Mutating a minibinder against a Ruficoccus HTH-type transcriptional regulator

The binder covers a helical surface on an HTH-type transcriptional regulator from Ruficoccus, where aliphatic and aromatic side chains lie among lysines, arginines and small polar residues.

Target sequence: MQKEATATLQDWEIELLNIFVGLFDSFGVPKSVAQIYGVLFCADGPLTQEEIGQKLQISAGSASQGLRLLVDMGAAHRQSIPGQRGNQFTPERSMRRLLGYFLDAKMRPRMRTGKERLESLRDRLPADNMLARKRLESLLQWQNKASKLLPVISKFLT

Starting binder, 89 residues: DDLFDEYERALRRDDFNIYDYLDYFEKADDDDVIRLLREILKRAKRGDERAFDVLFELIRRFAIIGGGSFDDRSYSFFRDPLLDEFRRQ

Modelled complex:
């Protein structure tokens, strides 16, 4: 009779999930993946994939794929106890380490792709468009700074 | 030039403006910028709030330039807990 109340998300949990959806979107992480992190963050202890799927009412495949992405980026931690079936998952709770993982896993690759696109555009700009060239060179200068500064910041954070 | 003295003066100014400080980061030589960043990180680790704000705005600048967004809600959610972690360590 009371399983539904404990198996569903409370209003405060939903509000936190929405905050994490917005935060993870800043780093290009899908809403579905951010919601799994939010469920882990709100939980009192480790959760199984099945418990996460029940709380979010998503398929086992969606829960499994989202958890794999979170573990790969360092936002969640998988735990397997010898002799026990299934994995348990916990969130990364340090905001410092979480930010460092986002910088390494998401921001640095995006900066590299963005730099490549800007370099290609520069090579194709008409030589007489001085304003566009000046603006583009400023962006490229910042991209170069980012490539040198992000590793230092990330190492400091993790 | 003496980047450490410029950093100290900028952090102590009554009219401190984080965006003027970021403009300096953009224009200085790479080796000077890295040395300045290391000083900012050292001071942020000790809980210097202005140094921390420069660090965090650098990260926000990089997210925006990289084509992402780092909106005010995400900024506020990360900022205070992160600063608290630094001050407790």

All structures and mutation effects are inferred by computation, not measured. Each round mutates the reference, meaning the best binder so far.

1. Problem: Do L37->M and E85->D improve predicted binding? Solution: No, it is neither better nor worse. Binder M37 keeps target L149 and I153 but loses V152. The shorter binder D85 gives up hydrogen bonds around target S94 while retaining the salt bridge to R96, suggesting those bonds are dispensable here. The reference stands.

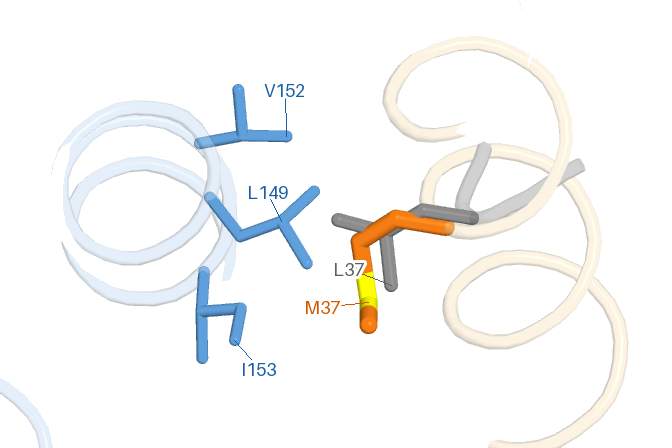
L37->M beside target L149, V152 and I153, with the old side chain gray, the new one orange and target residues blue. Dashes in these pictures mark polar contacts in a single prediction; some don't hold up in repeat predictions, and the text doesn't count them.

2. Problem: Do E26->D and G66->A raise or lower predicted affinity? Solution: Neither, so both are dropped. Binder D26, in helix 2, loses the hydrogen bond to target S138 but keeps one to W142. New backbone bonds from binder D26 and A66 to target K145 and R110, respectively, may compensate.

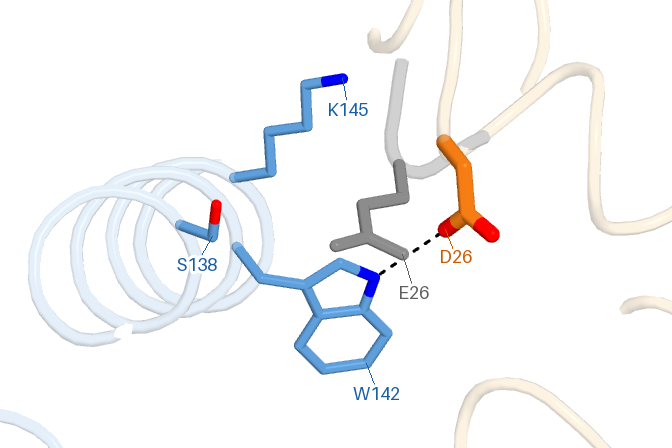
E26->D with target S138, W142 and K145.

3. Problem: After L41->V and G68->Q, does the binder hold on more or less avidly? Solution: Less avidly, by prediction. Binder V41 still meets target F156, and loop residue Q68 adds packing against target S26 and R110. The contacts do not explain the decline; lost leucine bulk or glycine flexibility might.

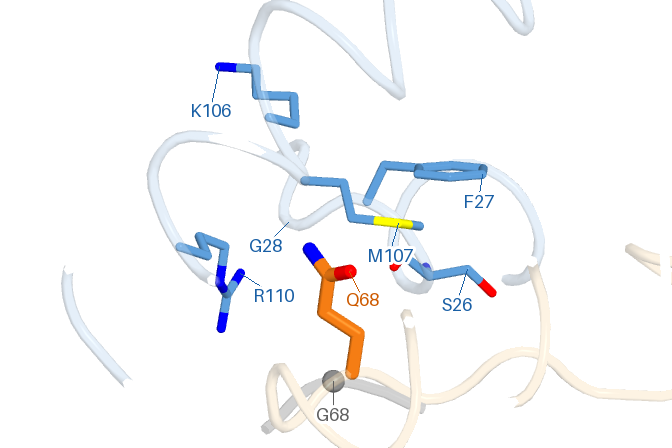
G68->Q with target S26, F27 and R110.

4. Problem: What is the expected outcome of E26->M and L58->F? Solution: Probably greatly diminished binding. Binder M26 lacks glutamate's hydrogen bonds to target S138 and W142. In helix 4, binder position 58 switches from target W142 to L149, and binder F62 also leaves W142. Disrupted packing around that tryptophan may be responsible.

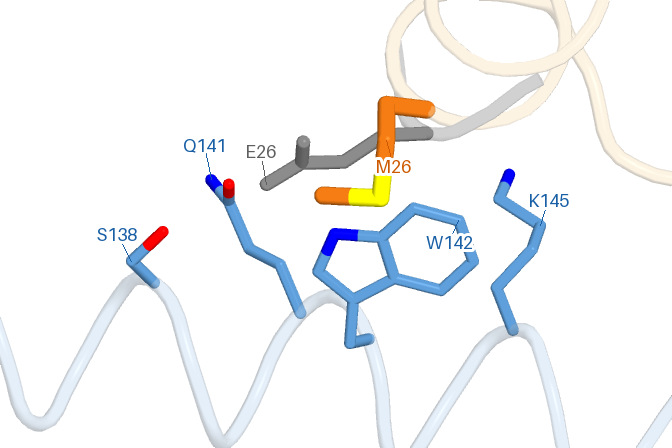
E26->M with target S138, Q141, W142 and K145.

5. Problem: Does A63->I improve predicted binding? Solution: Yes, and it enters the reference. The binder's alanine in helix 4 only grazes target M107, whereas isoleucine rests against target F27, L103 and M107. The larger nonpolar side chain probably fills hydrophobic space that alanine leaves empty.

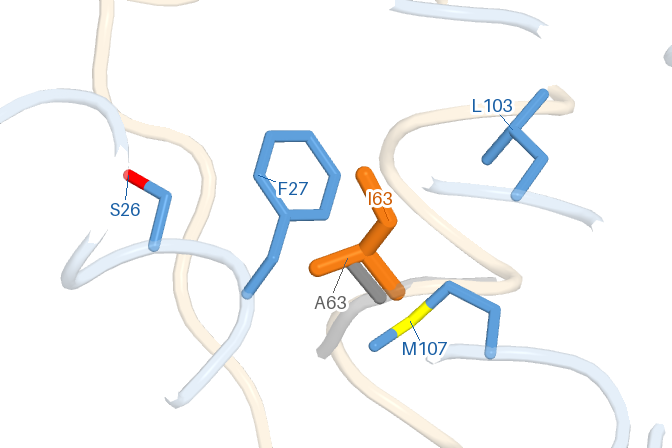
A63->I with target F27, L103 and M107.

6. Problem: Does the I65->L variant gain or lose predicted affinity? Solution: Neither, and the reference keeps isoleucine. Both isomers reach from helix 4 to target M111, W142 and Q143, so this patch seems to accept either branching pattern.

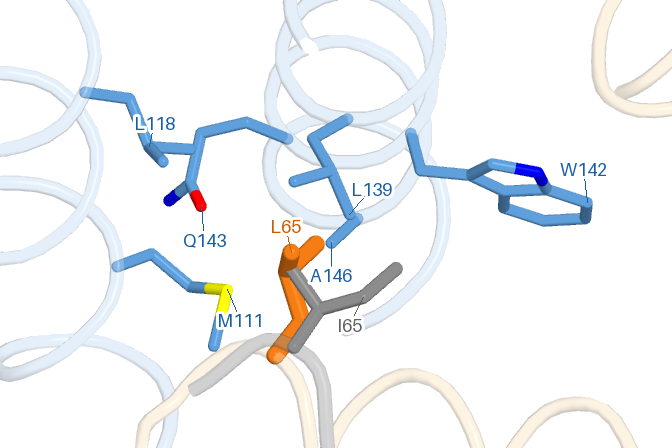
I65->L with target M111, W142 and Q143.

7. Problem: After V33->A and R61->Q, is modelled binding tighter or looser? Solution: Apparently unchanged, so neither is kept. Binder A33 still meets target K145, while binder Q61 only brushes W142, against which the arginine rests. Binder E26 also loses its hydrogen bonds to target S138 and W142, suggesting they are not always essential.

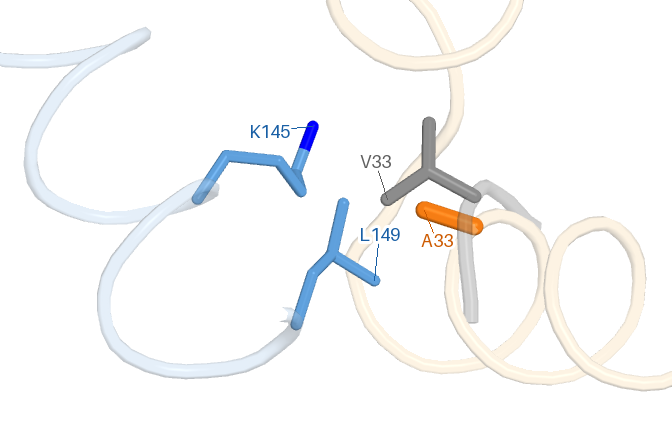
V33->A with target K145 and L149.

8. Problem: What is expected from A28->I with I65->L? Solution: Probably improved binding, and both join the reference. Binder loop residue 28 keeps its backbone hydrogen bond to target K145, position 65 keeps its partners, and binder V33 regains target L149. Since I65->L alone is neutral, A28->I appears to help, by itself or with leucine, perhaps by settling the loop.

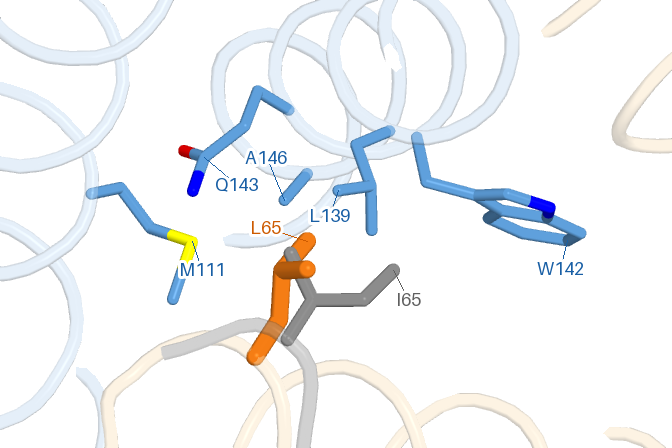
I65->L with target M111, L139, W142 and Q143.

9. Problem: Is F70->Y a predicted improvement? Solution: No, a regression. The binder's loop phenylalanine skims target S26 and F27, but tyrosine finds no lasting contact, and binder I63 loses target L103. The added hydroxyl may suit this spot poorly.

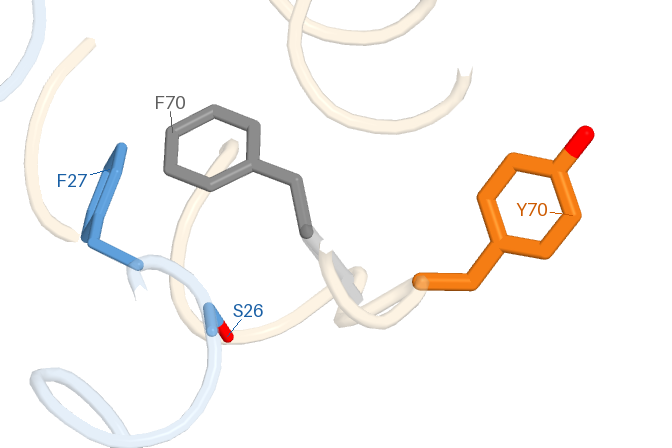
F70->Y with target S26 and F27.

10. Problem: With E26->D and V33->L, is affinity gained or lost? Solution: A loss is predicted. The shorter binder D26 trades hydrogen bonds to target S138, W142 and K145 for contact with Q141. Binder L33, in helix 3, adds bulk against the same target K145 and L149. Either mutation could be responsible.

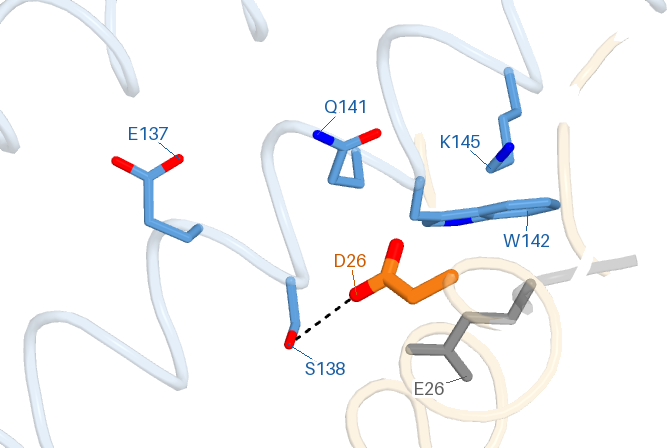
E26->D with target S138, Q141, W142 and K145.

11. Problem: After E26->D and S74->Q, is computed binding more or less avid? Solution: Less, it seems. Binder Q74, in helix 5, gains a hydrogen bond to the target G22 backbone and lies against L23. Binder D26 retains only its backbone bond to target K145. Unlike in round 2, it loses W142, which may outweigh those gains.

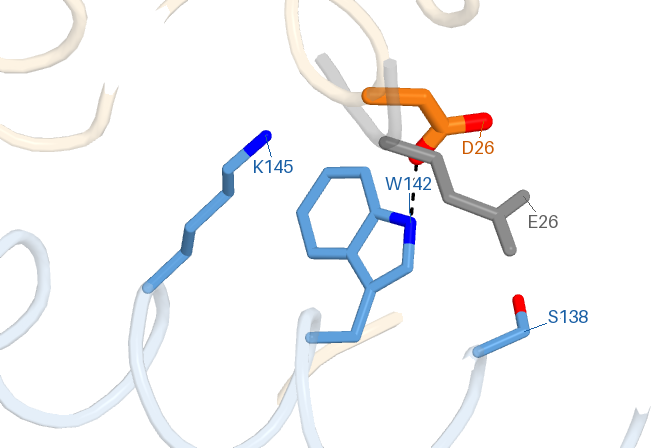
E26->D with target S138, W142 and K145.

12. Problem: What binding outcome is expected of D30->P? Solution: Probably no change, and the reference stands. Binder P30 gives up the salt bridge to target K145 but stays against K148. That charge pair seems dispensable, and proline is often tolerated near the start of a helix.

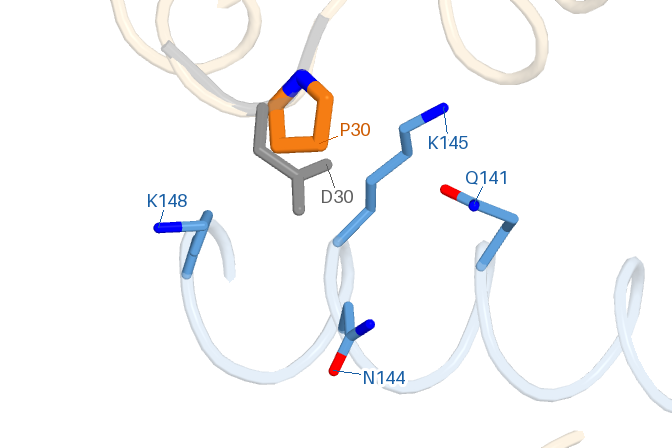
D30->P with target K145 and K148.

13. Problem: Do F25->L and F62->Y improve modelled binding? Solution: No, they bring a large regression. Binder L25 loses phenylalanine's packing against target W142 and L149, and neighboring binder E26 loses its hydrogen bonds. Binder Y62 keeps its partners but brings a hydroxyl among target W142, A146, L149, L150 and I153. Both lost packing and a buried polar group could be costly.

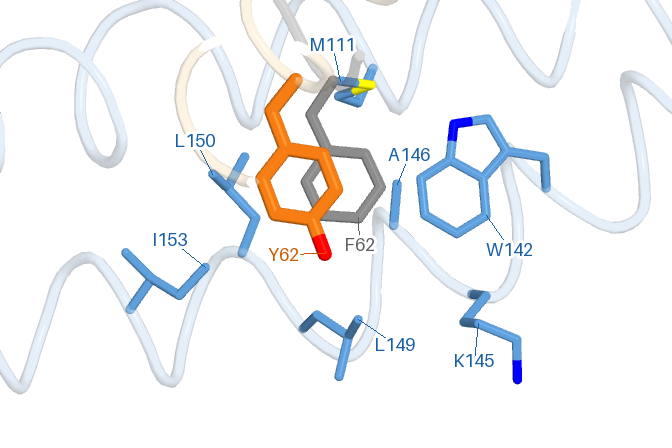
F62->Y with target W142, A146, L149, L150 and I153.

14. Problem: Do Y19->L and V33->L raise or lower predicted affinity? Solution: They lower it. Binder L19 reaches target R135, where tyrosine has no stable contact, and binder L33 keeps valine's partners. However, binder F25 loses target L149 and binder E26 loses target W142, suggesting that helix 2 shifts. V33->L again accompanies a decline, though it is not tested alone.

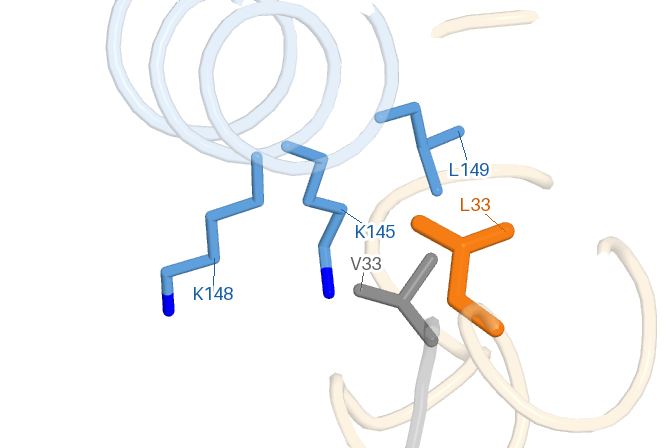
V33->L with target K145, K148 and L149.

15. Problem: After S69->E, is predicted binding more or less avid? Solution: Apparently neither, so serine stays. This binder loop position hydrogen-bonds to target S26 through its backbone both before and after, which may explain why the side chain matters little.

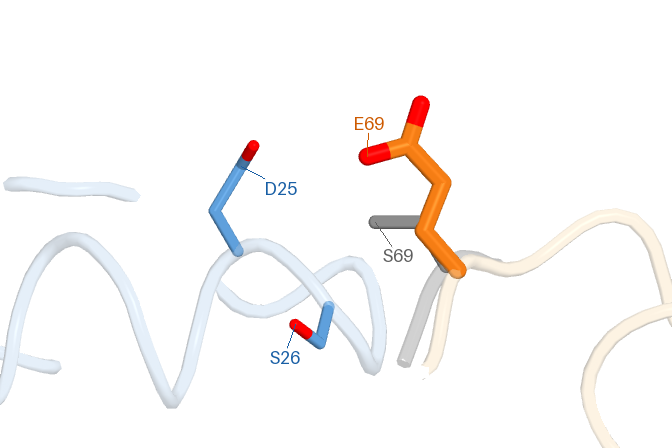
S69->E with target D25 and S26.

16. Problem: What is the expected effect of K27->N and L65->Y? Solution: Probably much weaker binding. Binder N27 loses a glancing contact with target K145. Binder Y65 keeps target W142 but exchanges M111 and Q143 for L139, while binder F25 loses target W142 and L149. Tyrosine may be too bulky here, although its effect is not isolated.

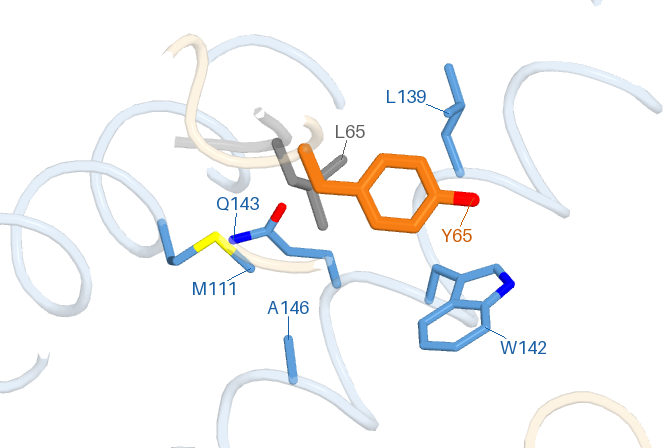
L65->Y with target M111, L139, W142 and Q143.

The best design is the round 8 reference, carrying A28->I, A63->I and I65->L. It is predicted to bind better than the start, and its interface is modelled with confidence.

Final binder: DDLFDEYERALRRDDFNIYDYLDYFEKIDDDDVIRLLREILKRAKRGDERAFDVLFELIRRFIILGGGSFDDRSYSFFRDPLLDEFRRQ

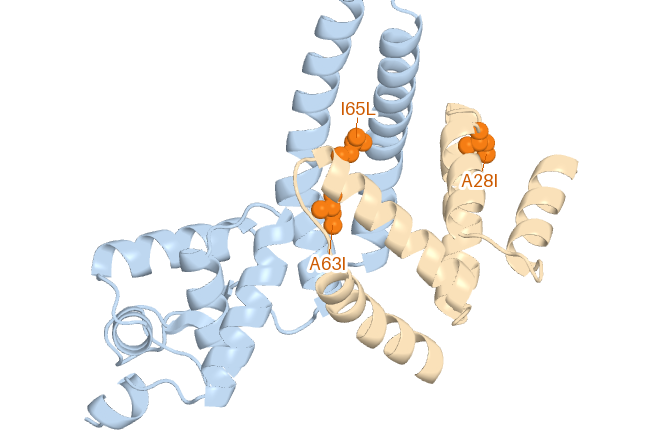
The final complex, with the target pale blue, the binder pale orange and the mutated side chains as orange spheres.

The predictions favor a hydrophobic face on binder helix 4: F62 against the target helix from W142 to I153, isoleucine at 63 against target F27, L103 and M107, and leucine or isoleucine at 65. Alongside, they favor aromatic binder F25 and full-length E26 at target W142, with binder I28 in the adjoining loop. Binder F77 and F78 cover target L23 and M95, though neither is tested.

The predictions disfavor tyrosine at binder position 70. Less certainly, because the mutations come in pairs, they also disfavor tyrosine at 62 or 65, leucine at 33, V41 with Q68, and changes that strip aromatic packing from target W142.